Client: My target is a CapA family protein from Lachnospiraceae: MKQPISPTTTGIYELADHQKRASQVKQNIKALKKAGAQVIIVNFHWGIEKQYTPDENQKALAHLAVDEGADLVIGHHPHVLEGIEEYNGKYICYSLGNFCFGGNSTPSDTDSMIVQQTFTFNKKGKLTKSSKLNIIPCSISSSNGYNDYCPVPLTGDAKQRVLDKISQYSEGL

The starting design is a 69-residue minibinder: MPSRVRVRVFRSDDEEEEEEVELDDGTVLQIDGAIIIELRGEEPSDDEVELRVTIAGSYDEVVIGIELL

How does it sit?

Consultant: The structures and binding outcomes I describe all come from computational prediction, not measurement. Two binder strands pair with the target's sheet through backbone hydrogen bonds. The strand from Val49 to Ile55 follows target residues Phe121 back to Val115, and the strand from Val62 to Leu68 follows Asn43 back to Gln38. In the connecting loop, binder Ser58 meets target His76, and binder Glu61 forms a salt bridge with target Arg21. Binder Arg8 and Phe10 rest against the target helix bearing Asn28, Ala31, Leu32 and Ala35.

Client: With that as the baseline, what does V49L/E61D do?

Consultant: The prediction is essentially unchanged. Binder Leu49 keeps the backbone hydrogen bond to target Phe121. The shorter Asp61 loses side-chain contact with target His45 but still bonds to its backbone and pairs with Arg21, so either acid seems able to serve.

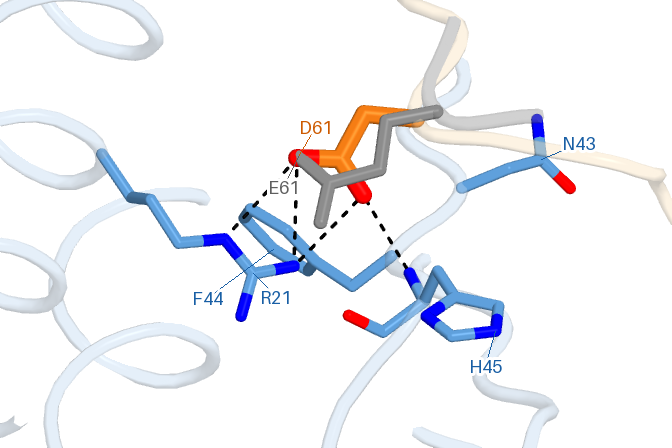
E61D beside target Arg21, Asn43, Phe44 and His45, with the old side chain gray, the new one orange and target residues blue. These views use one predicted model apiece and draw its polar contacts as dashes; some don't hold up in repeat predictions, and the text doesn't count them.

Client: What about E48Q/E50P/R52L?

Consultant: That variant comes out behind in the prediction. Binder residues 48 and 50 lose hold of target Thr120 and Thr118, and Leu52 finds no lasting partner. The binder shifts, breaking backbone bonds to target Lys123, Phe121 and Phe119. Proline is a plausible culprit because it fits poorly in a regular strand, though no variant tests it alone.

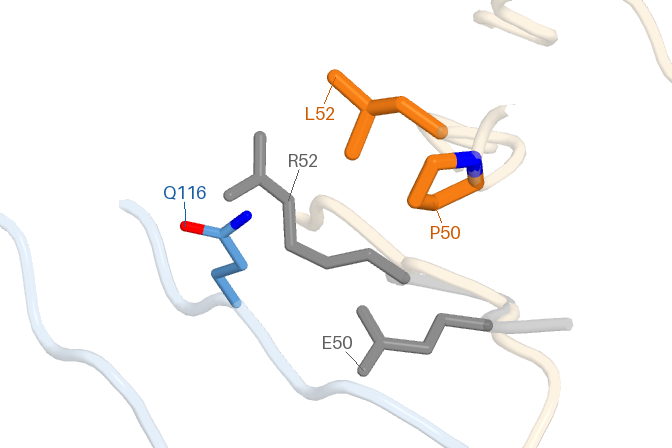
R52L and E50P near target Gln116, with the old binder laid onto the new pose.

Client: And S58A/V62L?

Consultant: It comes out level in the prediction. Binder Ala58 keeps the backbone bond to target His76, which needs no serine hydroxyl, and now touches Asn43. Leu62 gives up side-chain contact with that same Asn43 while staying paired to its backbone.

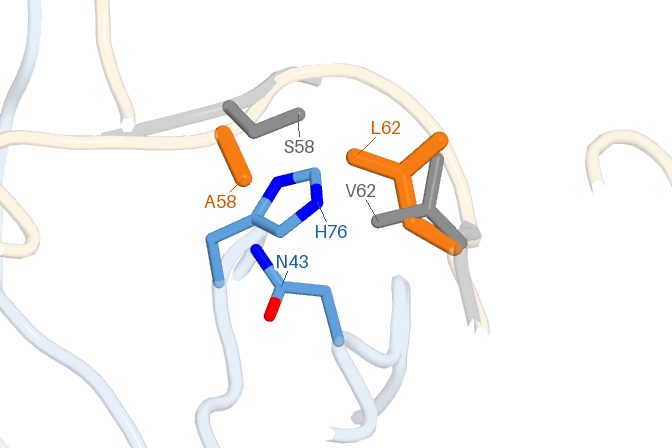
S58A and V62L with target Asn43 and His76.

Client: How does F10R/S58A fare?

Consultant: It is a predicted gain and becomes the baseline. Binder Arg10 covers target Asn28, Ala31 and Leu32 as the phenylalanine did, and adds a hydrogen bond to Asn28. Arginine's long hydrocarbon stem and polar tip suit such a mixed surface. Binder Ala58 touches both Asn43 and His76, and Val63 reaches Leu32. S58A brought no gain alongside V62L, which points toward Arg10 without isolating it.

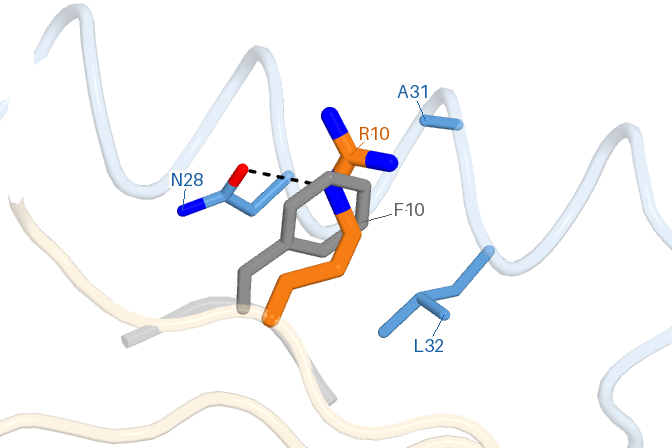
F10R against target Asn28, Ala31 and Leu32.

Client: What happens with E48D/A58I?

Consultant: The prediction puts it behind the baseline. Binder Asp48 moves from target Thr120 to Asn122, and Ile58 leaves Asn43 and His76 for Cys100. The whole binder shifts, and Arg8 and Arg10 lose contacts with the target helix. A branched isoleucine may be too bulky where serine and alanine fit, although Asp48 could also contribute.

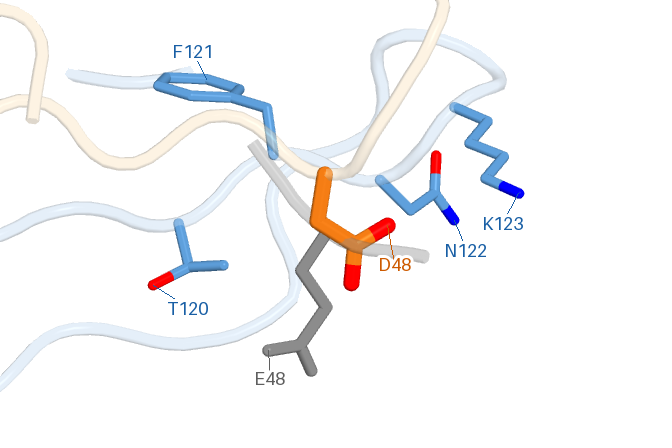
E48D near target Thr120, Phe121, Asn122 and Lys123.

Client: And D46E/E48F?

Consultant: There is no real predicted change. Binder Phe48 lies against target Thr120 as the glutamate did. Asp46 only grazed target Lys123, so little is given up when Glu46 makes no lasting contact.

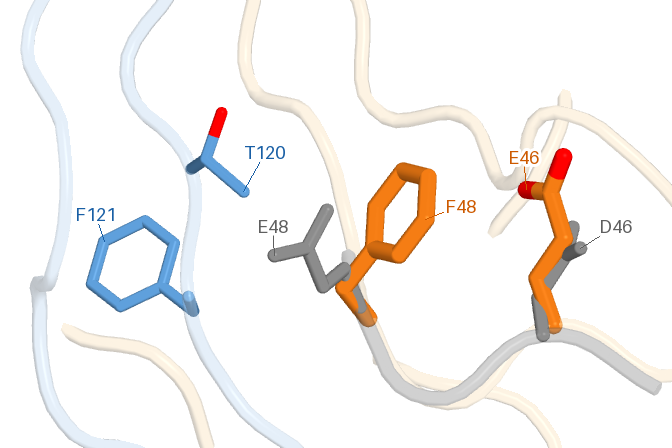
E48F and D46E with target Thr120 and Phe121.

Client: What about E48F/E61D/E67R?

Consultant: This one comes out ahead in the prediction, and all three mutations join the baseline. Binder Phe48 stays on target Thr120, Asp61 keeps the Arg21 salt bridge, and Arg67 touches Gly36 as Glu67 did. Binder Asp47 loses its backbone bond to Lys123, and Leu51 its contact with Val39, so the contacts don't explain the gain. Removing negative charge from an acidic binder might help near this lysine-rich target, but no single mutation can take the credit.

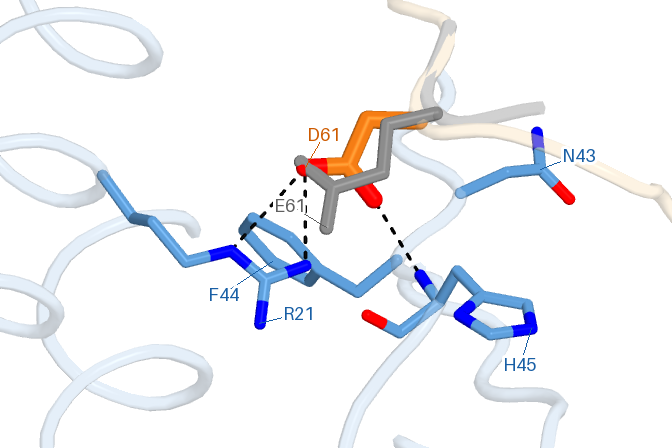
E61D with target Arg21, Asn43, Phe44 and His45.

Client: What does G26D/V49L do to that baseline?

Consultant: It gives a predicted loss. Binder residue 26 has no regular target contact either way, Leu49 keeps its bond to Phe121, and the Lys123 and Val39 contacts even return. The cause may lie within the binder: glycine allows backbone shapes that aspartate resists, and leucine favors strands less than valine does.

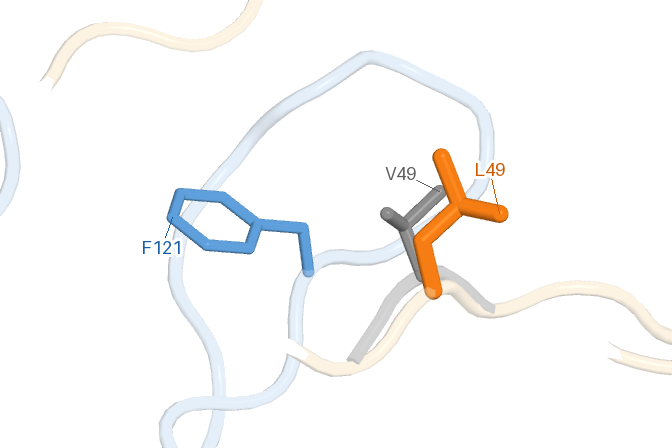
V49L beside target Phe121.

Client: And E16D/T27A/Q30E?

Consultant: The predicted result is a tie. None of these binder positions holds on to the target before or after, which probably explains the tolerance.

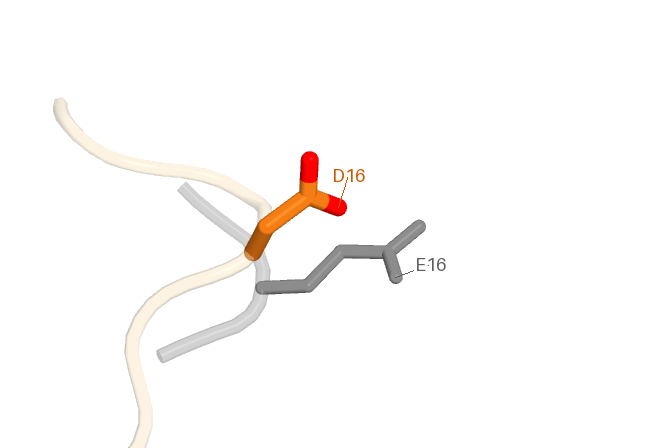
E16D, with no target residue close enough to be drawn.

Client: How about E16D/Q30E/A56S?

Consultant: It neither gains nor loses appreciably in the prediction. Binder residues 16 and 30 still form no contacts, and Ser56, only a little larger than alanine, stays against target Ile114. The backbone bond from binder Ala58 to target His76 disappears with no evident cost.

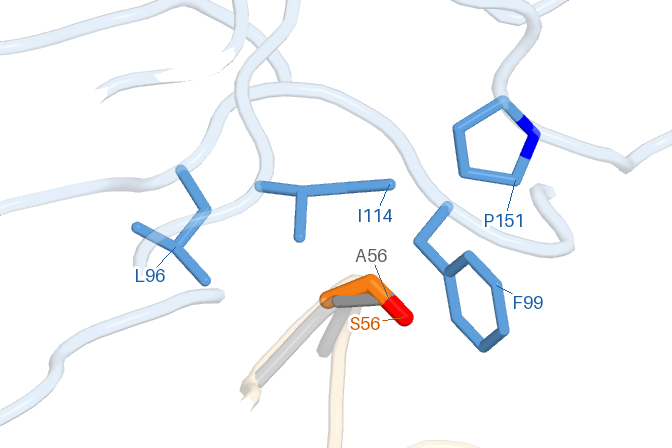
A56S among target Leu96, Phe99, Ile114 and Pro151.

Client: What comes of D47N/L51V?

Consultant: A large predicted loss. Binder Asn47 only brushes target Lys123, and Val51 still bonds to Phe119 and touches Phe121. Elsewhere, binder Arg8 loses target Ala35, Phe48 loses Thr120, and Leu68 loses Gly125. The shorter valine may fill the space by the target's aromatic rings less well and loosen its neighbors, but the loss of Asp47 could matter too.

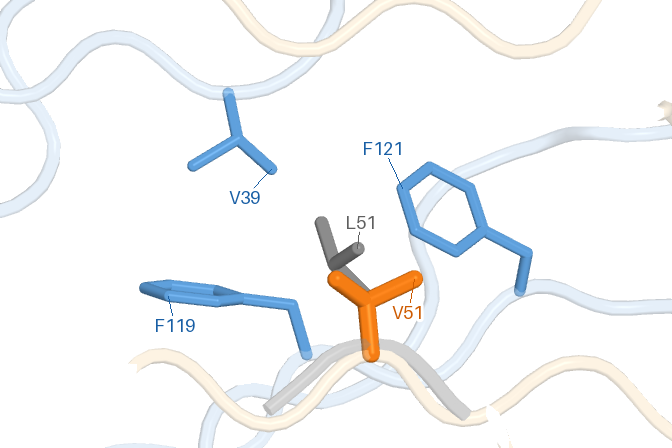
L51V with target Val39, Phe119 and Phe121.

Client: And D47L/L68V?

Consultant: That pair falls behind in the prediction. Binder Leu47 restores the backbone bond to target Lys123, and Val68 keeps the leucine's partners, Gln38, Phe121 and Gly125, so the contacts offer no clear reason. Valine may fit less snugly, or Asp47's charge may be useful near the target lysine.

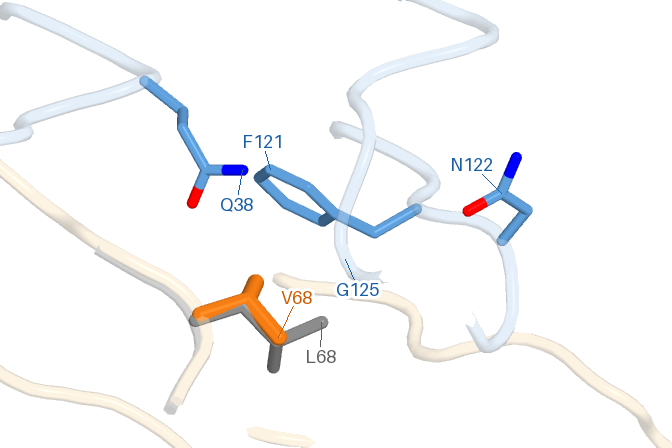
L68V with target Gln38, Phe121, Asn122 and Gly125.

Client: What about T27A/F48E/V49L?

Consultant: The outcome is a predicted loss. Binder Ala27 makes no lasting contact, Glu48 still touches target Thr120, Leu49 still bonds to Phe121, and Asp47 regains its bond to Lys123. T27A was tolerated earlier, so suspicion falls on the other two. Phenylalanine may cover the threonine's methyl group better than glutamate, though E48F showed no benefit when paired with D46E.

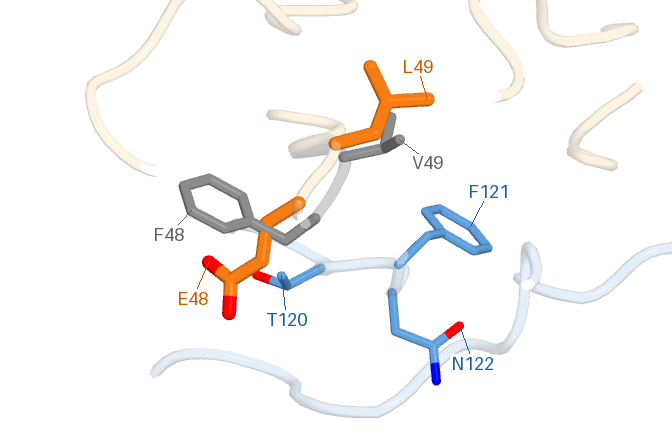
V49L and F48E near target Thr120, Phe121 and Asn122.

Client: How does R40H/P44V/V49L compare?

Consultant: It trails the baseline in the prediction. Binder residues 40 and 44 have no stable target partners in either form, and Leu49 stays bonded to Phe121. Binder Ala34 loses target Phe99 and Val62 loses side-chain contact with Asn43, while a few other contacts appear. Removing proline may loosen the loop. V49L recurs in losing variants, but always in company, and it cost nothing evident alongside E61D.

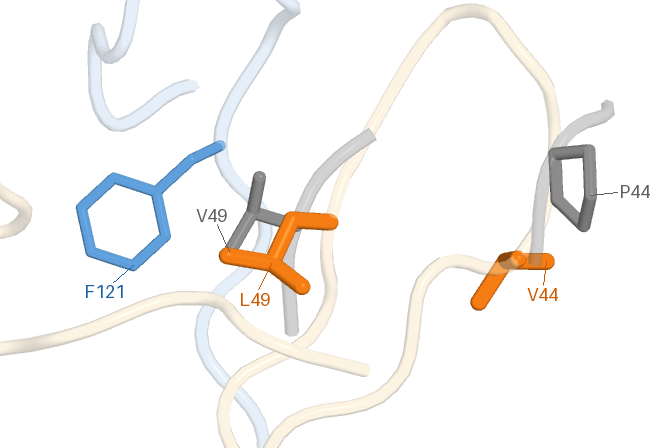
V49L and P44V with target Phe121.

Client: And D47Y/I55L/I66M?

Consultant: It comes out far behind in the prediction. Binder Leu55 abandons target Ile74 and the backbone bond to Val115, turning to Asn43. The following loop loses contacts too: Ala56 with target Ile114, Ala58 with Asn43, and Tyr59 with Phe99. Met66 keeps its strand pairing and adds Ile41, while Tyr47 only skims Asn122. The damage clusters around position 55, suggesting that isoleucine's strand-friendly branching anchors the loop, though the other mutations may share the blame.

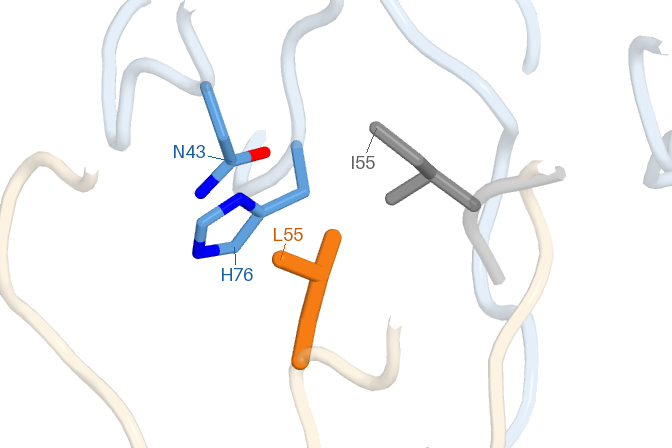
I55L with target Asn43 and His76, with the old binder laid onto the new pose.

Client: Which design is best overall?

Consultant: The one carrying F10R/E48F/S58A/E61D/E67R, a predicted gain over the start with a confidently modelled interface: MPSRVRVRVRRSDDEEEEEEVELDDGTVLQIDGAIIIELRGEEPSDDFVELRVTIAGAYDDVVIGIRLL

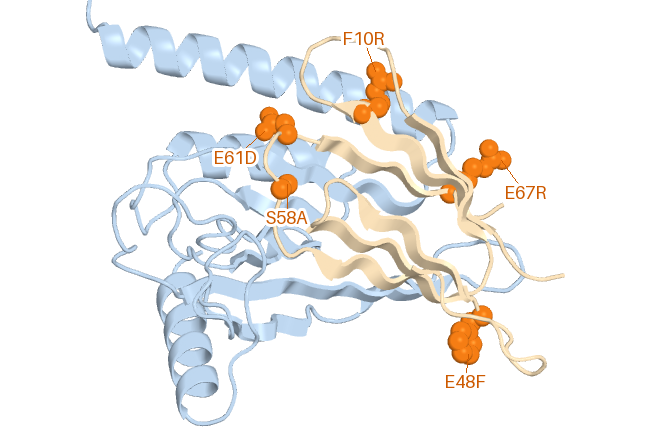
The whole final complex, with the target pale blue, the binder pale orange and side chains that differ from the start as orange spheres.

Client: So what does this target want from a binder?

Consultant: The predictions favor two regular strands that pair with its sheet, through binder positions 49, 51, 53 and 55 on one side and 62, 64, 66 and 68 on the other. They favor hydrophobic side chains there, notably Leu51 and Leu68 against target Phe121, and Ile55 against Ile74. The connecting loop does well with small residues at 56 and 58 and an acid at 61 facing target Arg21. Arginines at 8 and 10 suit the target helix, with Arg10 bonding to Asn28. Phe48 and Arg67 belong to the best combination, though their separate value is uncertain.

The predictions argue against proline in a pairing strand, bulk at 58, valine at 51 or 68, leucine at 55, and replacing Asp47, and they give no reason to trade Val49 for leucine. Each of those warnings rests on mutations made together, so treat them as leads to test singly.